# Mutational analysis of a minibinder against an HflX N-terminal domain protein

The target was the GTPase HflX N-terminal domain-containing protein from an Actinomycetes bacterium.

Target sequence: MGAIIKSVSHRQPDPAPGAQPERGFVVAVLAPGVDAKEELGELGELSAAARVEVVGELVQHRPRPDPRTYVGKGKLEELKEVYGTSGAEVLVADDELDPVQQRALENALQARVVDRTQLILDIFAQHAVSAEGKLQVELAPA

Starting binder sequence: NGGGEDSEEEAIRRLRRFKRERREYFLKFKRILEENPGGNFSQEDLDVLADYPQLRSDFLRSIQ

Computed backbone of the complex, before any changes:
Amino acid sequence: MGAIIKSVSHRQPDPAPGAQPERGFVVAVLAPGVDAKEELGELGELSAAARVEVVGELVQHRPRPDPRTYVGKGKLEELKEVYGTSGAEVLVADDELDPVQQRALENALQARVVDRTQLILDIFAQHAVSAEGKLQVELAPA
Amino acid sequence: NGGGEDSEEEAIRRLRRFKRERREYFLKFKRILEENPGGNFSQEDLDVLADYPQLRSDFLRSIQ
Repeated sequence: MGAIIKSVSHRQPDPAPGAQPERGFVVAVLAPGVDAKEELGELGELSAAARVEVVGELVQHRPRPDPRTYVGKGKLEELKEVYGTSGAEVLVADDELDPVQQRALENALQARVVDRTQLILDIFAQHAVSAEGKLQVELAPA
Repeated sequence: NGGGEDSEEEAIRRLRRFKRERREYFLKFKRILEENPGGNFSQEDLDVLADYPQLRSDFLRSIQ
């Protein structure tokens, strides 16, 4: 994967030579009894493709996400603590967040939050060659 | 409203349906990226990408 960006294209390629993956912390809410392995496996693949290195994760099992904070209130306090010590630069949610949930998490962590949809769109925006294509990808998540 | 207040079983069923459909899009996205390593996405590929946020919006609306 890292070798793919070497000089094959011959375009004015100047991807930052010191460009390193952004450190990400994963949070997921899963239904009770659901095995997280497959679900987090997909998010791991998406994160790697988006150049996000997963440095920690927190899973909560409950029937549905909390409509205001995504995780429950008590779990949010745990998330703040473990995120703060992880060295992460971005929180990655395994679910699509509505604006209320996203804002609540951003405020609690004082950090950028991306959900699964945004992660996918970021991958495509990183790979798009035209400004029009990048704009199309960036406008989709609203 | 009572029609919109679903049992936990119905909420789980909607979540599972959404995740199944999302998985289908994930496989499409992988295929598009593998087939276009230079990032020259066709309009057809971009249309697939644009459809995905609508799936998300429909799901979020369904869970209030």

All structures and binding effects described here were predicted by computation, and none was measured.

Round 1. The binder mutation G3E left predicted binding essentially unchanged. Neither glycine nor glutamate made a lasting target contact from this position at the start of helix 1. The starting sequence remained the working design.

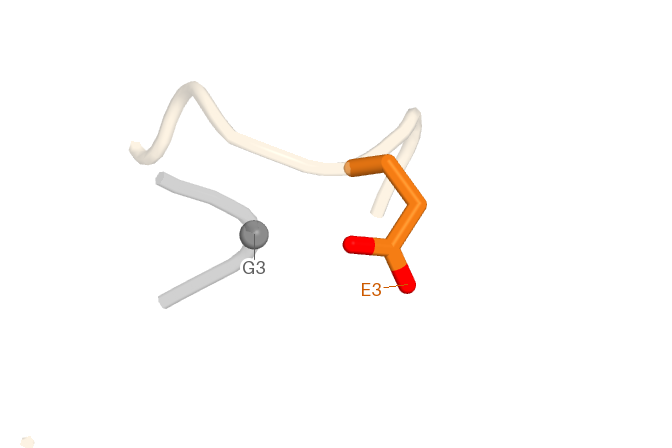
G3E, with the old binder superposed on the new pose and no target residue near enough to draw; close-ups show old side chains in gray, new ones in orange and target residues in blue. The close-ups each come from a single predicted structure, whose polar contacts are dashed; a bond that most other predictions lack is treated as absent in the text.

Round 2. R23E lowered predicted affinity and was discarded. In helix 1, R23 had formed salt bridges with target E38 and E42. The variant could not be placed reliably, probably because glutamate turned attraction to this acidic patch into repulsion.

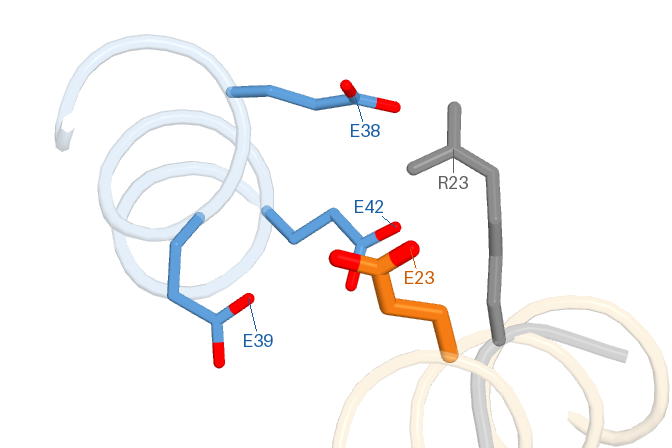
R23E superposed on the earlier pose, with target E38, E39 and E42.

Round 3. F18E gave a poorer predicted binder and was not kept. F18, in helix 1, had only grazed target E96. A carboxylate beside that acidic residue may have been unfavorable, and the variant's binding mode was uncertain.

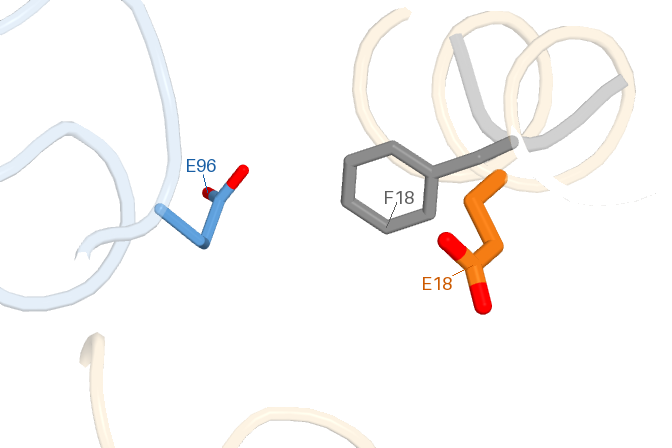
F18E superposed on the earlier pose, beside target E96.

Round 4. With F26K the modelled interface deteriorated, so F26 was retained. Its ring had rested against target E42, E45 and L46, whereas the variant had no well-defined placement. Although lysine complemented the nearby charges, packing by a broad ring appeared to matter more at this helix 1 site.

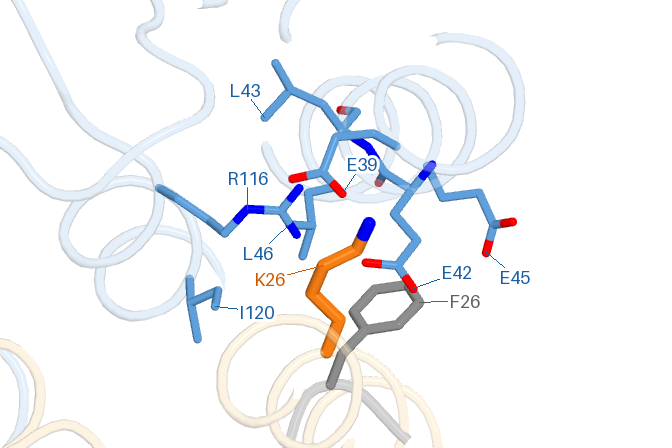
F26K superposed on the earlier pose, with target residues including E42, E45 and L46.

Round 5. Q43F reduced predicted binding and was dropped. Q43, in helix 2, had no persistent target partner, so the contacts did not explain why the variant lacked a reliable pose.

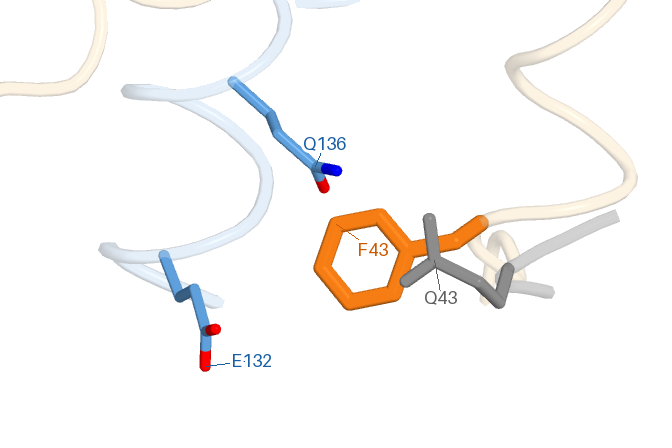
Q43F superposed on the earlier pose, with target E132 and Q136.

Round 6. F18N, F29I and L33M together lowered predicted affinity, and none was kept. Along helix 1, F18 had brushed target E96, F29 had packed against target I120 and F124, and L33 against target I123, F124 and H127. The variant's pose was uncertain. A poorer fit to this largely hydrophobic surface was plausible, but no single mutation could be blamed.

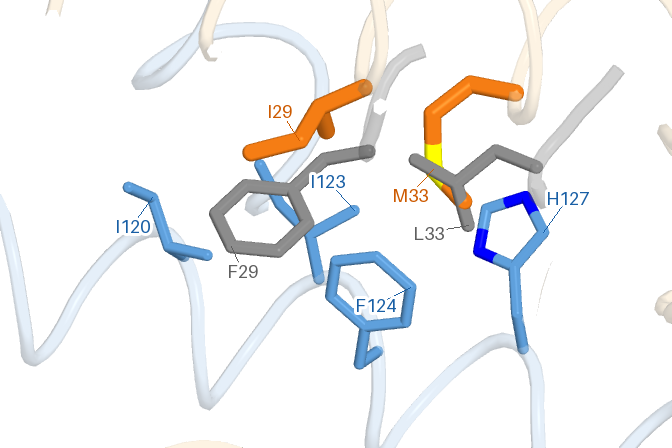
L33M and F29I, with target I120, I123, F124 and H127.

Round 7. F59Y improved predicted binding and entered the working design. In helix 2, F59 had made no lasting contact, while tyrosine lightly touched target R64 and P65. Binder Y52 also gained a hydrogen bond to target R116. The benefit may therefore have been partly indirect, since the tyrosine's own contacts were marginal.

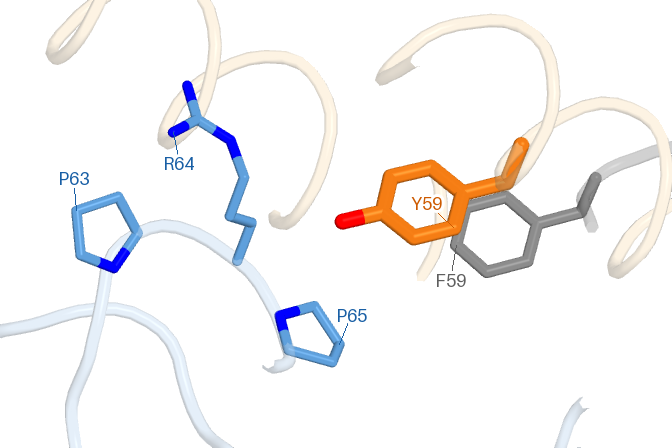
F59Y, with target P63, R64 and P65.

Round 8. Combining F18P, L49K and Y59H gave a far poorer predicted binder, which was rejected. L49, in helix 2, had sat against target I4, L121 and F124, while F18 had grazed target D95, and Y59 target R64 and P65. No dependable pose emerged. Proline could have disrupted helix 1 and lysine could have put a charge into a nonpolar contact, but the effects were not separated.

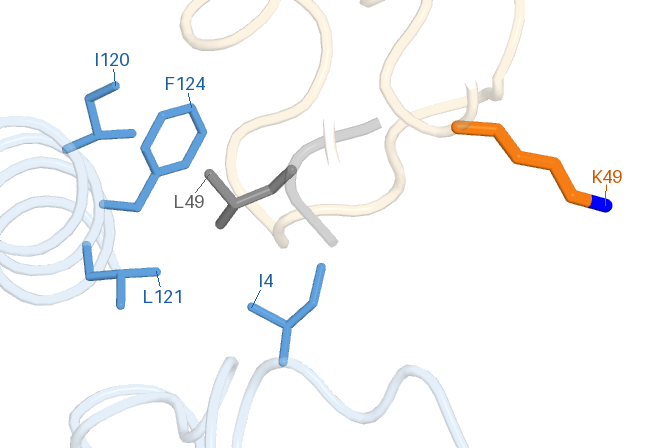
L49K superposed on the earlier pose, with target I4, I120, L121 and F124.

Round 9. G39T sharply reduced predicted binding and was discarded. G39 lay in the loop between the binder's helices, just touching target H127, A128 and V129. The variant could not be positioned with confidence, perhaps because the turn needed a backbone conformation or a close approach that branched threonine disfavored.

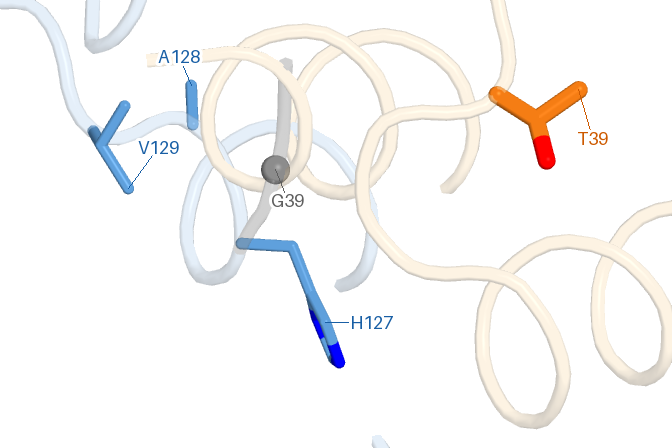
G39T superposed on the earlier pose, with target H127, A128 and V129.

Round 10. Predicted affinity was lower with S7E, and S7 stayed. This early helix 1 position lost its light contact with target R64, and the binder shifted. Binder F18 gained packing and R22 a salt bridge with target E96, and binder R56 paired with target D115. However, R22 lost its salt bridge to target D94, and binder I32 and L49 lost packing against target F124 and L121, respectively. The losses apparently outweighed the gains.

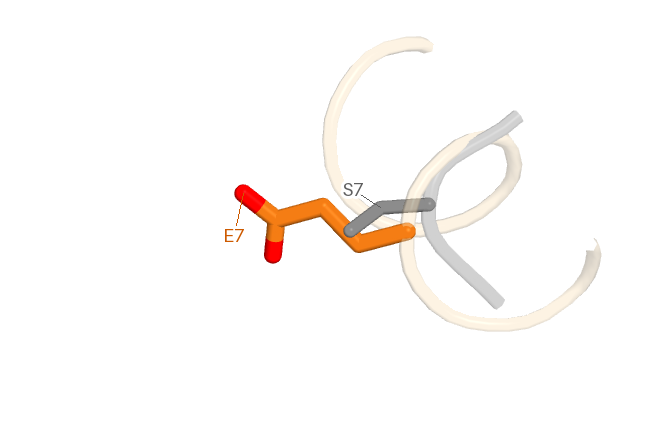
S7E, with no target residue near enough to draw.

Round 11. The modelled interface deteriorated with F29L, P53L and R56P, and the set was dropped. F29 had packed against target I120 and F124. In helix 2, P53 had grazed target E96 and T117, and R56 had held target E96 through packing, a salt bridge and a hydrogen bond to its backbone. The variant's placement was unreliable. Loss of the ring or a new proline within the helix could have been responsible.

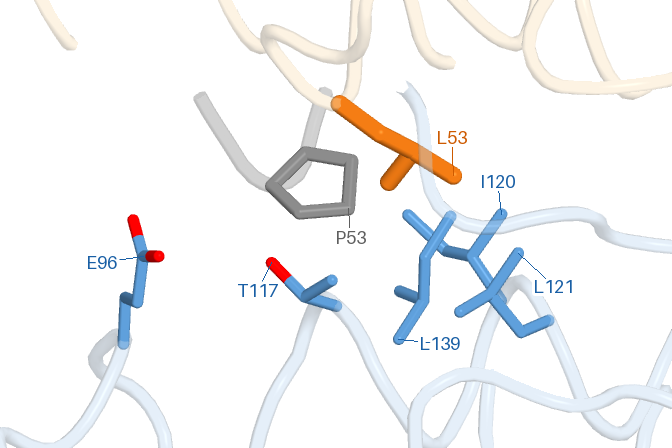
P53L, with target E96, T117, I120, L121 and L139.

Round 12. L33V made predicted affinity much lower and was rejected. Leucine had reached target I123, F124 and H127, and the variant had no clear binding mode. Valine, shorter and less suited to a helix, probably could not fill the same space.

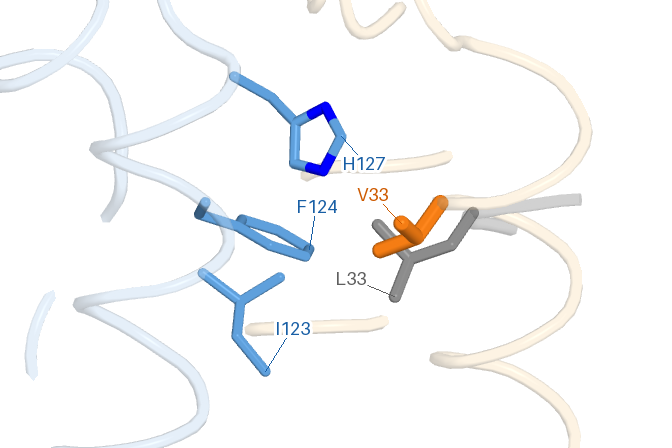
L33V, with target I123, F124 and H127.

Round 13. E8L produced a far poorer predicted binder and was not adopted. E8, in helix 1, had leaned against target P63, and the variant's pose was uncertain. Glutamate may have suited the neighboring positive charge of target R64, but its packing contact alone did not explain so large an effect.

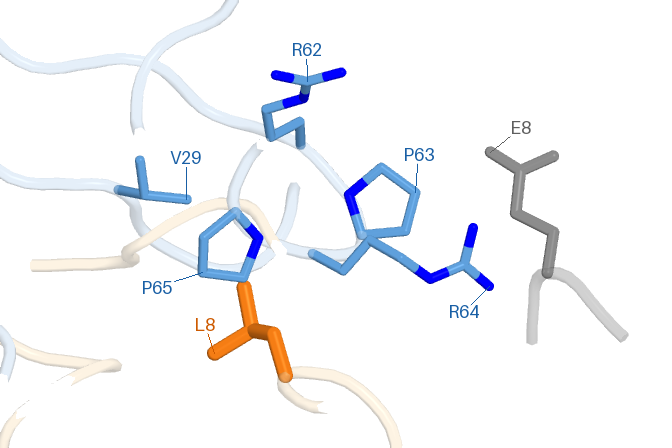
E8L superposed on the earlier pose, with target residues including R62, P63 and R64.

Round 14. Predicted binding was reduced by R16M, so R16 was retained. From helix 1, the arginine had donated a hydrogen bond to the backbone of target P32. A methionine side chain could not do so, which may account for the variant's poorly defined placement.

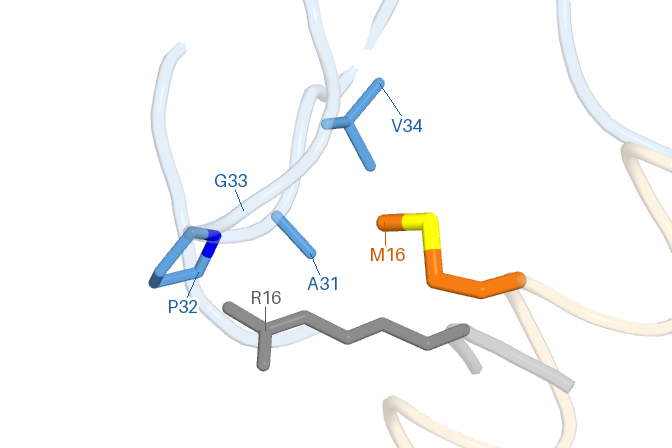
R16M, with target A31, P32, G33 and V34.

Round 15. P53L alone gave a far better predicted binder, which became the working design. Where proline had only brushed target E96 and T117, leucine packed against target L121, A140 and P141. The binder shifted: its E8 and A11 gained packing against target R64, and E8 a salt bridge to it. Binder R22 lost its salt bridge to target D94, and Y52 its hydrogen bond to target R116. Added nonpolar burial and a more regular helix 2 were plausible causes of the gain. The result suggested that F29L, R56P or both had masked this benefit in round 11.

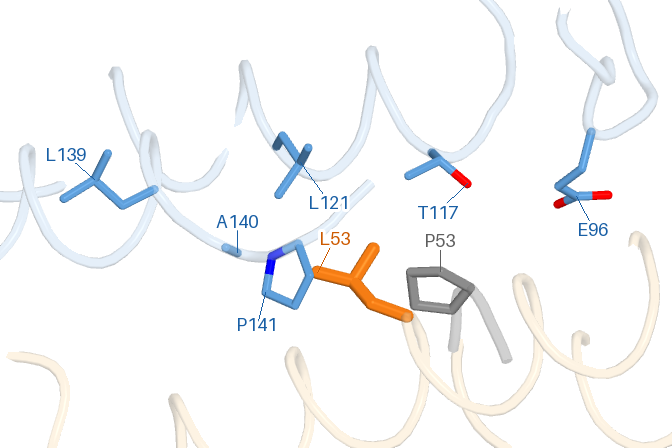
P53L, with target E96, T117, L121, L139, A140 and P141.

Round 16. With F18H, R22L and Q43N the modelled interface deteriorated greatly, and all three were discarded. In helix 1, R22 had formed salt bridges with target E39 and E96 and a hydrogen bond to the backbone of target D94, whereas leucine merely grazed E96. H18 replaced packing against target E96 with a hydrogen bond, N43 lost a faint contact with target Q136, and binder R23 gained packing against target E42. Loss of the R22 network was the likeliest cause, although it was not isolated.

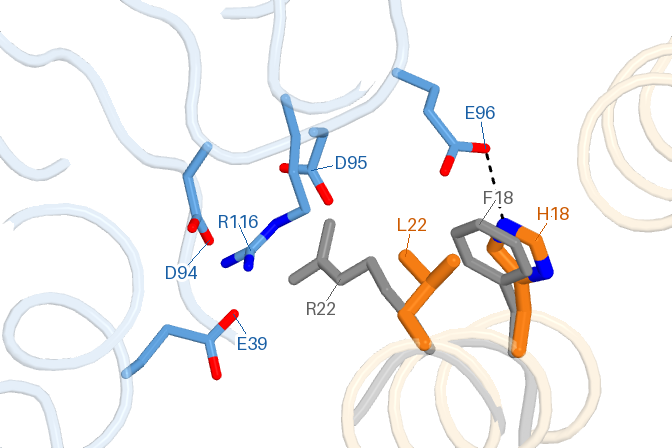
R22L and F18H, with target E39, D94, D95, E96 and R116.

Round 17. E24K, F26Y and R56A together gave higher predicted affinity and were carried forward. Y26 kept the ring's packing against target E42 and L46 and added a hydrogen bond to target E45. Position 24 in helix 1 had no stable contact before or after. A56 only brushed target E96 and T117, giving up the arginine's packing, its salt bridge to target D115 and its hydrogen bond to T117. Binder R22 regained its salt bridge to target D94. The tyrosine hydroxyl offered a reasonable explanation, but credit could not be assigned to one mutation.

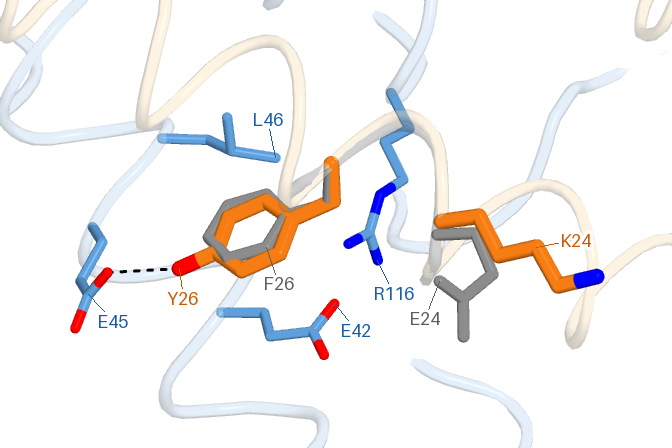
F26Y and E24K, with target E42, E45, L46 and R116.

Round 18. A50K, Y52L and L53I, all in helix 2, strongly reduced predicted binding and were rejected. Y52 had hydrogen-bonded to target E96 and T117 and packed against target T117 and I120, but leucine kept only the I120 contact. I53 still met target L121, and K50 lightly touched target Q136 where alanine had no partner. Binder R22 lost its salt bridge to target D94. Removal of the tyrosine's polar contacts probably contributed, though it was not tested alone.

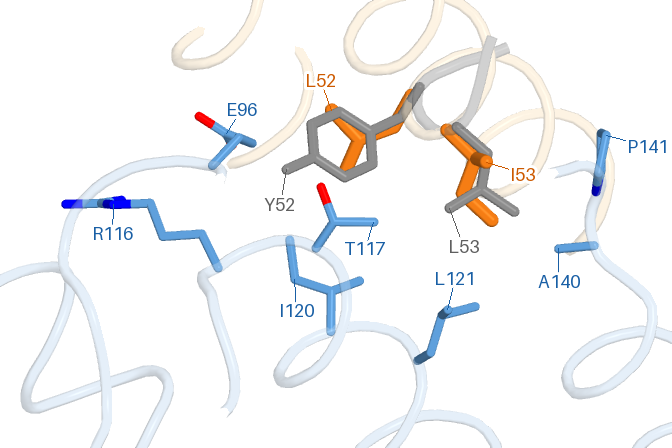
Y52L and L53I, with target residues including E96, T117, I120 and L121.

Round 19. Predicted affinity was much lower with R22D, and the working design stood. R22 had formed salt bridges with target E39, D94 and E96 and a hydrogen bond to the D94 backbone, while lying against the like-charged target R116. The variant had no reliable pose, consistent with a short acidic side chain being repelled by this cluster of carboxylates.

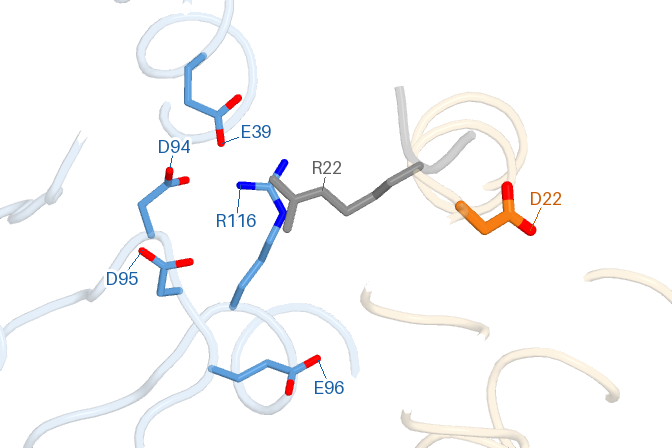
R22D, with target E39, D94, D95, E96 and R116.

The best design overall came from round 17. It carried E24K, F26Y, P53L, R56A and F59Y, and was a far better predicted binder than the starting sequence, with a confidently modelled interface.

Final binder sequence: NGGGEDSEEEAIRRLRRFKRERRKYYLKFKRILEENPGGNFSQEDLDVLADYLQLASDYLRSIQ

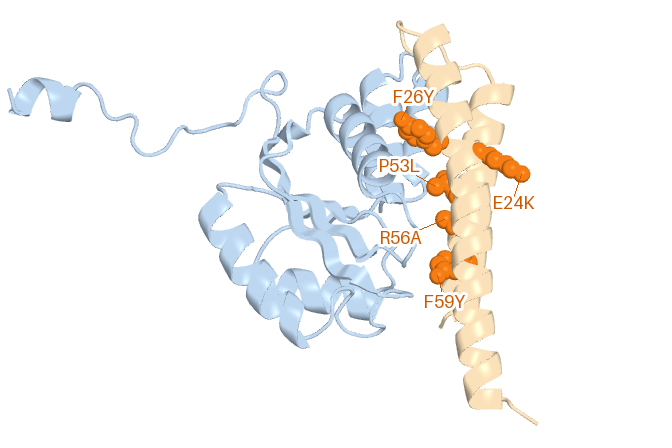
The final complex, with the target in pale blue, the binder in pale orange and side chains that differ from the start as orange spheres.

Overall, the predictions favored long basic side chains facing the target's acidic surface: binder R22 against target E39, D94 and E96, and R23 against target E38 and E42. Binder K19 and K30, which were not varied, paired with target D95 and E45, respectively. Position 26 favored an aromatic ring, with tyrosine also able to bond to target E45. The target's nonpolar surface around I120, L121, I123 and F124 was best served by large hydrophobic residues, namely binder F29, I32, L33, F41, L49 and L53, with the clearest evidence for leucine at 33 and 53. Binder Y52 linked this patch to target E96 and T117. At the periphery, the models favored binder E8 and Y59 near target R64, along with binder R16, F18 and a glycine at loop position 39. They disfavored acidic residues at binder positions 7, 18, 22 and 23, lysine at 26 and a shorter side chain at 33. On the weaker evidence of combined mutations, they also disfavored new helical prolines, a charge at 49 and loss of the tyrosine at 52.